# An antibody Fv against a bacterial DUF3303 protein

An arginine on one helix of the target, a bacterial DUF3303 domain-containing protein, lay where the antibody's heavy chain (HC) and light chain (LC) came together, and both chains touched it. Around it spread a highly charged surface of helices, strands and loops.

Target sequence: MKYMIIERYRPGRVKEIYERFDAKGRMMPEGVKYIGSWINTDVTVCYQLMESDSEEKLQEWIRCWSDLVDFEIVPVISSATARGKVFTK

Starting Fv: VH: DVQLQESGPSLVKPSQTLSLTCSVTGDSSTRRNRSWIRKFPGNRLEYMGYVTYNGFTGYNPSLKSRISITRDTSKNQYYLDLNSVTTEDTATYYCANFSLHYWGQGTLVTVSA VL: DIVLTQSPATLSVTPGNSVSLSCRASQSVKPLLHWYQQKSHESPRLLIKFADTLESGIPSRFSGSGSGTDFTLSINSVETEDFGMYFCQQGYGSSVTFGGGTKLEIK

Modelled complex:
């Protein structure tokens, strides 16, 4: 399943986030895939598209970052899938 | 600084429900996930589970039939309920942040008749 | 579940000497391994995160190393305030698990 992850960097922690990333990478467990991400121009919020076998697997990844980042997890589908869902019930 | 404080009864009888509260101060965010951990006599630590900011839970499989972790964001409080306790549930119970970097003081709960 | 085996169970040391504590995982946890200290009547305190990264405010005499399955916590020149329990912890896999602990005590 695909998830849009909204990562809100905790105040004053952005440098430590990038230092950890440079040293350890994203630290993705098996079953979690990074697809792409975009960061707001102030570098305080990251919008990251992920694929995961389950929310539990996604939480394993989140645990590596939850001291620095607040996460919002939004399950997402394509627009085509959404249109199909709306017109077939 | 963020502070976590566990509270609840120190003595619970077998077959009853153990109910604990984690109160959080110094952190105004509504987007925190919280964990519960216990330490048995003999210093064995067991991760019990977590609740996310939006109510998703992950439980230790050994506890899944008996455990409930919930939250009240208006009070910045997190709750642990463990049903049908036995003397083997005697432990010090901790709440912690999701990354387990910050732990509460802990509260000893004794289960005995 | 990933089993973490700590050795030795008890380590007696004279202050001023150096020690190493071992944590071995039943399967790879990469560097997603953390070390905690717990003194009597206190909550656990994070010492080392991600195998080798010293937590802010922790004395530099503490260090961590290892990857995969074998991890070591080292304390150079043990001080009297260092006595207590030491736990390793991993958050990789289906659930969080802890090692059985190493008690560091005065010789």
């Amino acid at each position: 399943m695909k998830y849009m992850i909204i990562e809100r960097y905790r105040p004053g922690r952005v440098k430590e986030i990038y230092e950890r990333f440079d040293a350890k990478g994203r630290m993705m467990p098996e079953g979690v895939k990074y697809i792409g991400s975009w960061i707001n121009t102030d570098v305080t919020v990251c919008y990251q598209l992920m694929e995961s076998d389950s929310e539990e697997k996604l939480q394993e990844w989140i645990r590596c970052w939850s001291d620095l980042v607040d996460f919002e997890i939004v399950p997402v589908i394509s627009s085509a899938t959404a249109r199909g869902k709306v017109f077939t019930k | 600084d963020v502070q976590l404080q566990e509270s609840g009864p120190s003595l619970v009888k077998p077959s009853q429900t153990l109910s604990l509260t984690c109160s959080v101060t110094g952190d105004s965010s509504t987007r925190r996930n919280r964990s519960w951990i216990r330490k048995f006599p003999g210093n064995r630590l067991e991760y019990m589970g977590y609740v996310t900011y939006n109510g998703f839970t992950g439980y230790n499989p050994s506890l899944k039939s008996r455990i409930s972790i919930t939250r009240d964001t208006s009070k910045n409080q997190y709750y642990l309920d463990l049903n049908s306790v036995t003397t083997e549930d005697t432990a010090t119970y901790y709440c912690a942040n999701f990354s387990l970097h910050y732990w509460g003081q802990g509260t000893l709960v004794t289960v005995s008749a | 579940d990933i089993v973490l085996t700590q050795s030795p169970a008890t380590l007696s040391v004279t202050p001023g000497n150096s020690v190493s504590l071992s944590c071995r995982a039943s399967q790879s946890v990469k560097p997603l391994l953390h070390w905690y200290q717990q003194k009597s009547h206190e909550s656990p305190r994070l010492l080392i995160k991600f195998a080798d990264t010293l937590e802010s405010g922790i004395p530099s005499r503490f260090s961590g190393s290892g990857s995969g399955t074998d991890f070591t916590l080292s304390i150079n020149s043990v001080e009297t305030e260092d006595f207590g329990m030491y736990f390793c912890q991993q958050g990789y896999g289906s659930s969080v698990t802890f090692g059985g602990g190493t008690k560091l005590e005065i010789k």

The structures and the direction of every change in binding came from computation, and none was checked by experiment. Residues are numbered sequentially along each chain, not by an antibody convention. Each step made one swap in the parent, the best design up to that point.

## The central helix and the neighbouring strand

In step 1, tyrosine in place of HC Ser99 was predicted to be strongly deleterious. This CDR-H3 serine had rested against target Asp67 while its backbone hydrogen-bonded to target Ser66, just beyond the central arginine, Arg63. The variant could not be placed reliably on the target, so its contacts were unknown, although a lack of room for the ring was a plausible cause. Serine stayed.

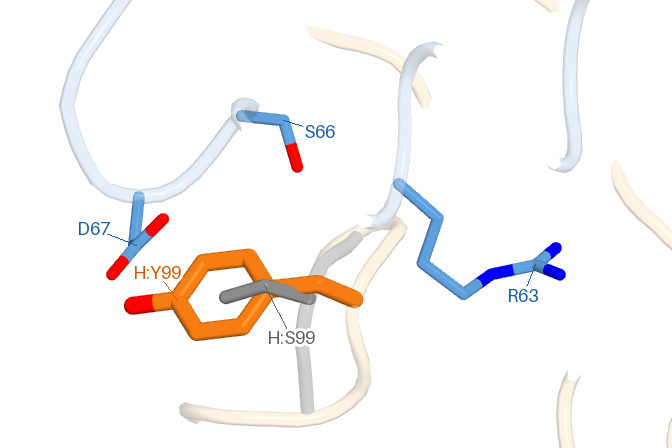
Tyrosine (orange) in place of HC Ser99 (gray), with target Arg63, Ser66 and Asp67 (blue). Throughout, dashed lines are the polar contacts of just the one model drawn; some don't hold up in repeat predictions, and the text doesn't count them.

Step 2 put histidine in place of HC Tyr53, in CDR-H2, and was predicted to be neutral. Tyrosine had lain against target Glu72 and formed a hydrogen bond to the backbone of target Ile73, whereas histidine only grazed target Phe71 and Glu72. The contacts did not explain why this loss was tolerated. The parent was kept.

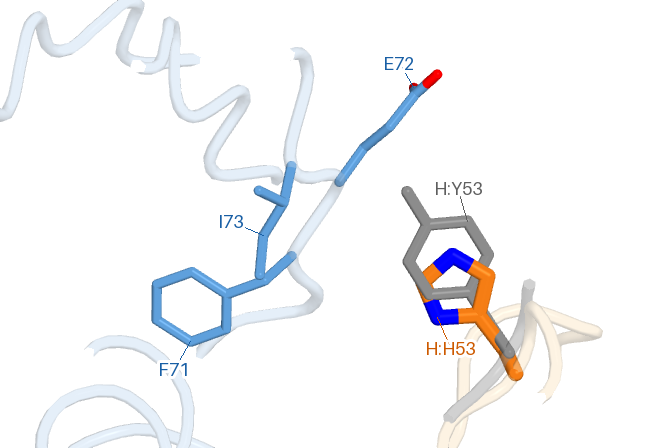
Histidine in place of HC Tyr53, with target Phe71, Glu72 and Ile73.

With tyrosine in place of HC Arg31, the design of step 3 was expected to be a stronger binder. The CDR-H1 arginine had formed a salt bridge with target Glu72, but at the price of approaching the positive charge of target Arg8. Tyrosine packed against both and hydrogen-bonded to Glu72, suggesting that a neutral, polar ring suited this mixed-charge patch better than a cation. Although HC Phe56 lost its contact with target Gln59, the variant became the parent.

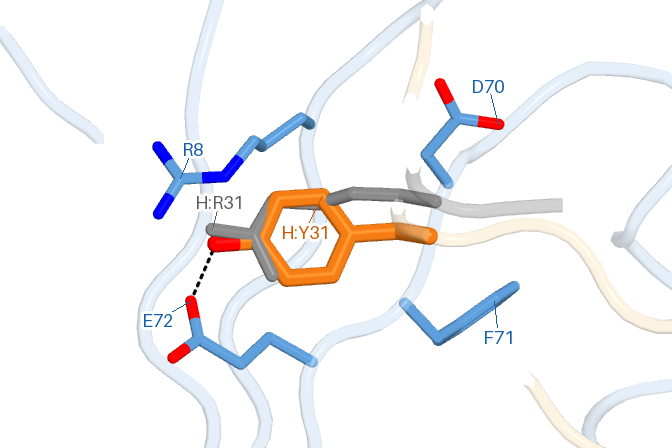
Tyrosine in place of HC Arg31, with target Arg8, Asp70, Phe71 and Glu72.

## The basic helix facing the light chain

Serine in place of LC Asp52, in step 4, was expected to give a much weaker binder. The CDR-L2 aspartate had paired with target Lys24, and without it no trustworthy model of the complex emerged. A short, uncharged serine cannot form that salt bridge, which probably accounted for the decline. Aspartate was retained.

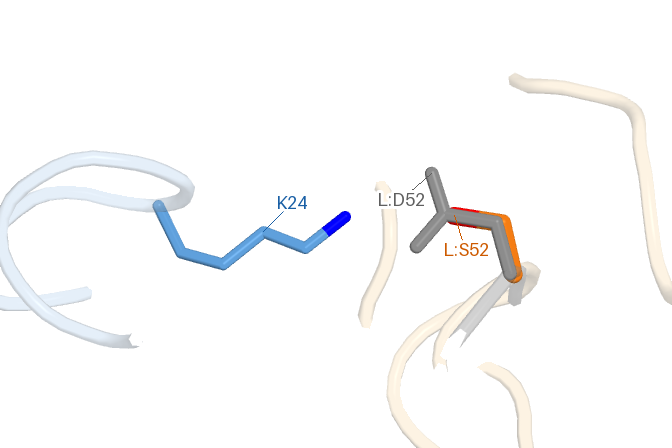
Serine in place of LC Asp52, with target Lys24.

Step 5, glutamate in place of the adjacent LC Thr53, was predicted to be deleterious. Threonine had only brushed target Lys24; glutamate pressed against it and formed a salt bridge with target Arg20, while LC Lys49 gained one with target Asp67. However, hydrogen bonds disappeared between the LC Phe50 backbone and target Lys24, and between HC Ser29 and target Asp70. The new ion pairs apparently did not repay those losses, and the swap was dropped.

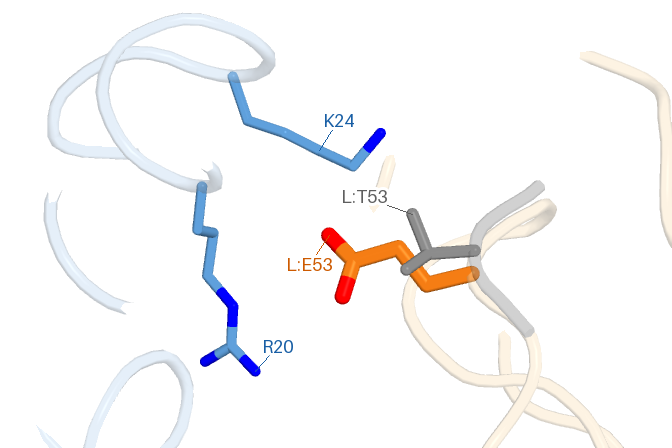
Glutamate in place of LC Thr53, with target Arg20 and Lys24.

## The two flanks of the site

In step 6, arginine in place of HC Tyr53 was expected to make a weaker binder. Despite its complementary charge, arginine scarcely reached target Glu72 and did not reproduce the bond to the target Ile73 backbone. HC Tyr31 also lost its hydrogen bond to Glu72, and HC His101 let go of target Asp67, which paired with LC Lys49 instead. Because histidine had shed the tyrosine's own contacts without penalty, these wider disturbances were the likelier cause. Tyrosine remained.

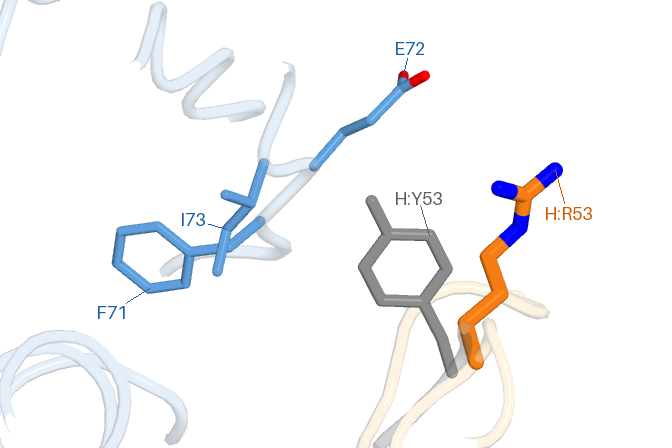
Arginine in place of HC Tyr53, with target Phe71, Glu72 and Ile73.

Step 7 introduced valine in place of LC Pro31, in CDR-L1, and was predicted to be beneficial. Proline had packed against target Lys24, which valine touched only lightly. Elsewhere, HC Tyr47 lost its hydrogen bond to target Arg63, and HC Ser99 its packing against target Asp67. The contacts thus offered no clear explanation, though valine may have relaxed the loop or left the lysine more room. This design became the parent.

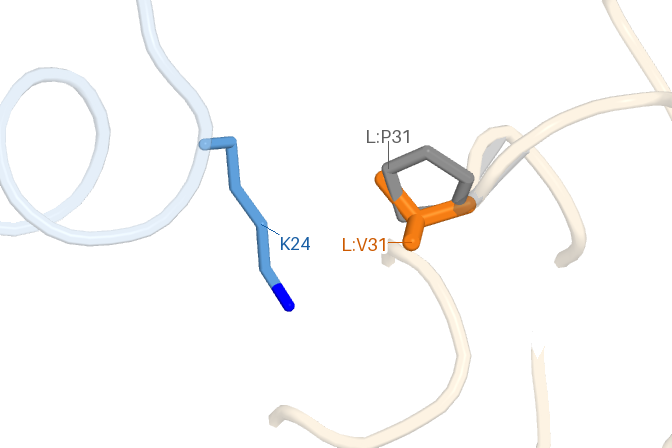
Valine in place of LC Pro31, with target Lys24.

## The acidic rim beside the heavy chain

Leucine in place of HC Gly58, in step 8, was predicted to be neutral. The CDR-H2 glycine had made no persistent contact, whereas leucine leaned on target Glu56; meanwhile HC Arg32 stopped packing against target Arg10. A hydrocarbon side chain probably gained little from a charged neighbour, and the swap was not adopted.

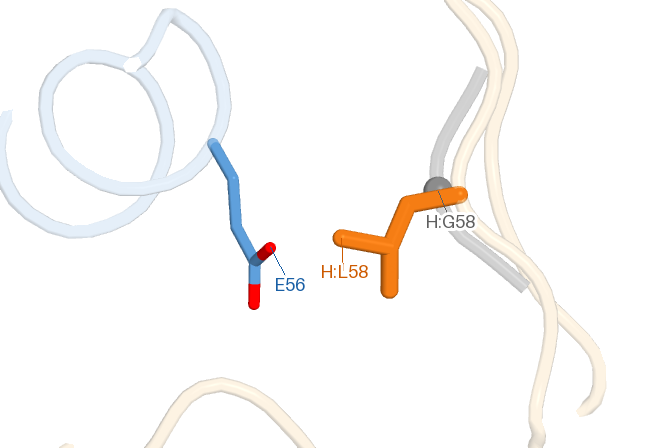
Leucine in place of HC Gly58, with target Glu56.

In step 9, arginine in place of HC Asn54, in the same loop, left predicted binding about the same. A glancing contact with target Glu55 became a salt bridge, and arginine also hydrogen-bonded to the backbone of target Ile73. The cost of desolvating and ordering a long side chain may have cancelled these gains. Asparagine stayed.

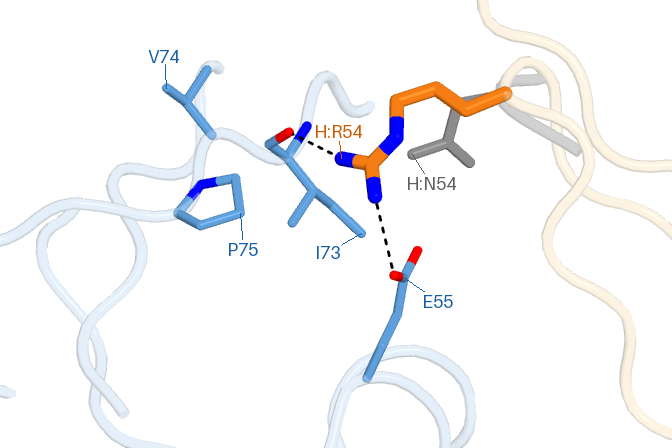
Arginine in place of HC Asn54, with target Glu55, Ile73, Val74 and Pro75.

Step 10, proline in place of HC Arg32, was expected to give neither a stronger nor a weaker binder. Arginine had formed a salt bridge with target Asp70 while lying against the like-charged target Arg10; proline barely met Asp70. The rest of CDR-H1 adjusted, with the backbones of HC Thr30 and Tyr31 bonding to Asp70 and HC Ser29 switching its hydrogen bond from Asp70 to Arg10. These bonds and the relief of repulsion seemed to balance the lost ion pair. The parent was unchanged.

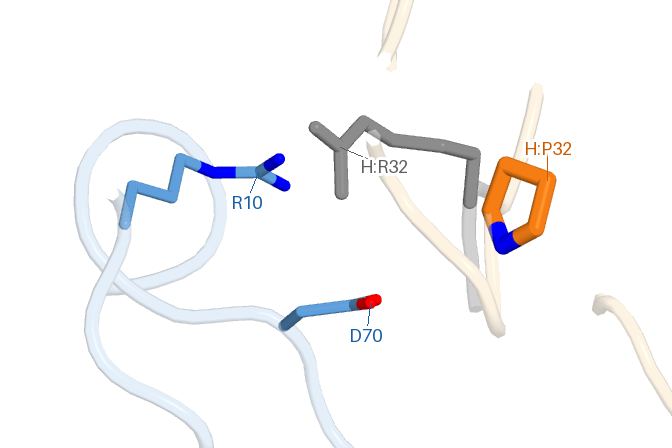
Proline in place of HC Arg32, with target Arg10 and Asp70.

## Packing against the two helices

Tryptophan in place of HC Phe98, in step 11, was predicted to be deleterious. The CDR-H3 phenylalanine had nestled among target Gln59, Ile62, Arg63 and Ser66. Tryptophan kept these partners and added a hydrogen bond to the Gln59 backbone, but HC Arg32, Tyr50 and Phe56 lost their packing against target Arg10, Gln59 and Glu56, respectively. The larger ring may have nudged the surrounding loops away, and phenylalanine was kept.

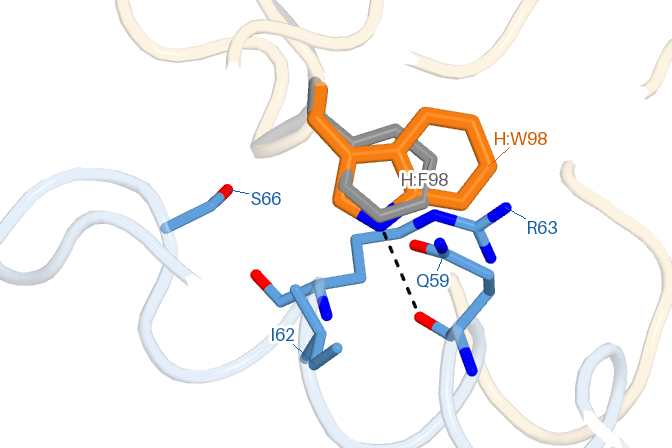
Tryptophan in place of HC Phe98, with target Gln59, Ile62, Arg63 and Ser66.

With isoleucine in place of LC Val31, the design of step 12 was expected to be a weaker binder. Isoleucine packed against target Lys24, which valine had only skimmed, and the hydrogen bond from the LC Phe50 backbone to that lysine was lost. Since proline had also packed there and fared worse than valine, close contact from this position appeared to be unfavorable. Valine was retained.

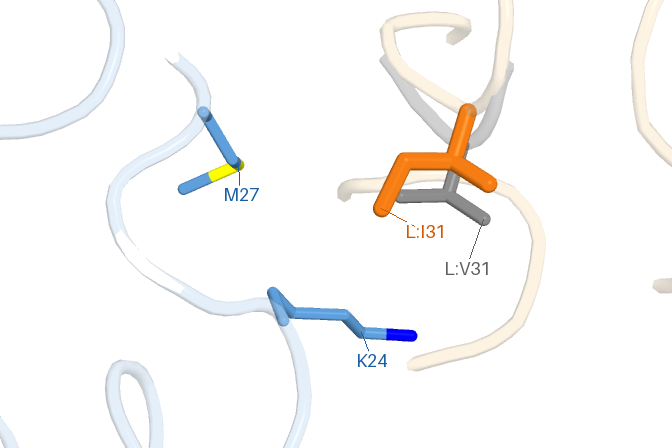
Isoleucine in place of LC Val31, with target Lys24 and Met27.

Step 13 put leucine in place of LC Val96, in CDR-L3, and was predicted to be beneficial. Both side chains lay against target Arg63, so no new partner accounted for the gain. Leucine's longer reach may have given a closer fit to the aliphatic stem of the arginine. The swap was carried forward.

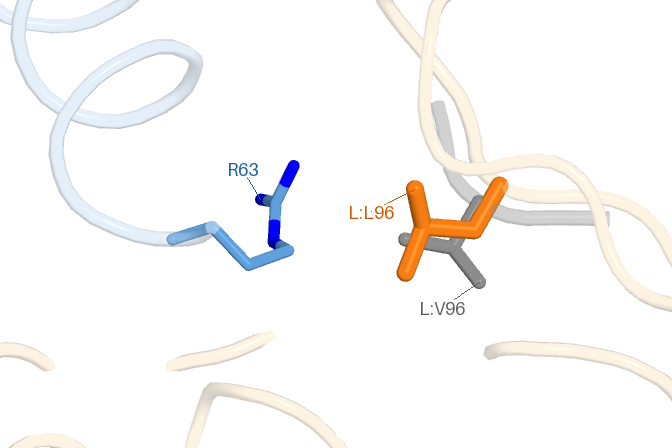
Leucine in place of LC Val96, with target Arg63.

## The glutamate pair opposite CDR-H2

In step 14, arginine in place of HC Asn54, now in the parent carrying LC Leu96, was predicted to be neutral. It again turned a faint contact with target Glu55 into a salt bridge, this time without the bond to target Ile73. An ion pair here seemed to be worth little in either background, and it was not kept.

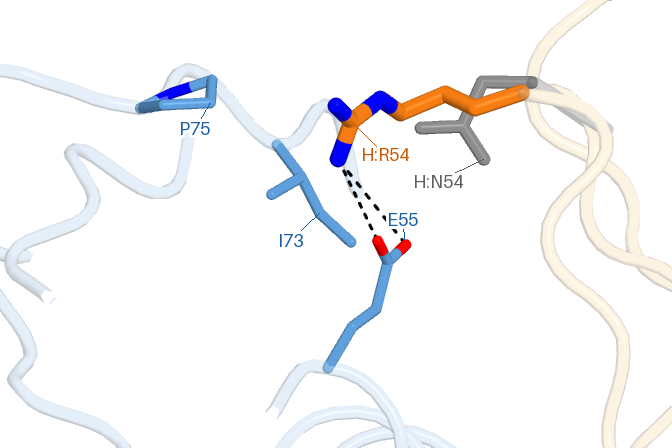
Arginine in place of HC Asn54, with target Glu55, Ile73 and Pro75.

Step 15, leucine in place of HC Gly58 in the same parent, was expected to leave binding essentially unchanged. Unlike glycine, leucine reached target Glu56, and LC Ser94 also gained packing and a hydrogen bond with that glutamate. These contacts may merely have replaced equally good ones with water. Glycine stayed.

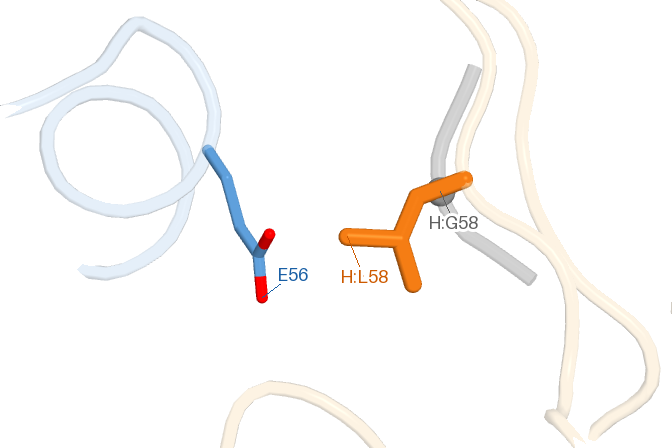
Leucine in place of HC Gly58, beside target Glu56.

## The interface as a whole

The best design was that of step 13, which combined HC Tyr31, LC Val31 and LC Leu96. It was expected to be a much stronger binder than the starting Fv, and its interface was modelled with moderate confidence.

Final Fv: VH: DVQLQESGPSLVKPSQTLSLTCSVTGDSSTYRNRSWIRKFPGNRLEYMGYVTYNGFTGYNPSLKSRISITRDTSKNQYYLDLNSVTTEDTATYYCANFSLHYWGQGTLVTVSA VL: DIVLTQSPATLSVTPGNSVSLSCRASQSVKVLLHWYQQKSHESPRLLIKFADTLESGIPSRFSGSGSGTDFTLSINSVETEDFGMYFCQQGYGSSLTFGGGTKLEIK

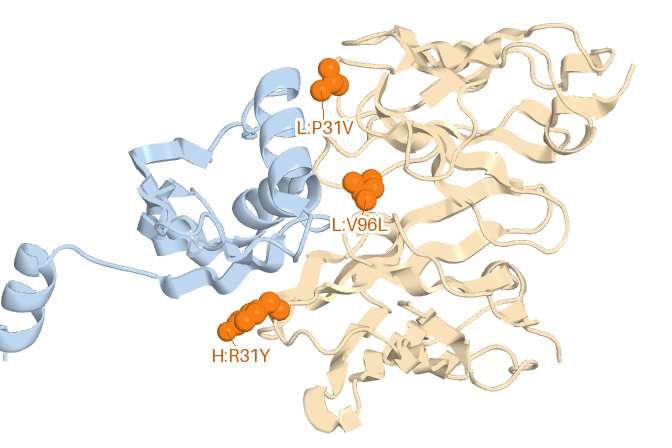
The final complex, with the target in pale blue, the Fv in pale orange and the side chains that differ from the start as orange spheres.

At the centre of the site, the predictions favored fitted hydrophobic side chains around target Arg63: phenylalanine at HC 98 and leucine at LC 96, with a small serine at HC 99. Along the strand they favored tyrosine at HC 31, spanning target Arg8 and Glu72, and tyrosine or histidine over arginine at HC 53. Target Lys24 was best served by aspartate at LC 52, a hydrogen bond from the LC Phe50 backbone, and only light contact from LC Val31 and Thr53.

The changes to avoid, by the same predictions, were extra bulk at HC 98 or 99, removal of the charge at LC 52, and crowding of target Lys24. Added salt bridges and packing at the rim brought no predicted advantage, so a new contact was best judged together with what it displaced.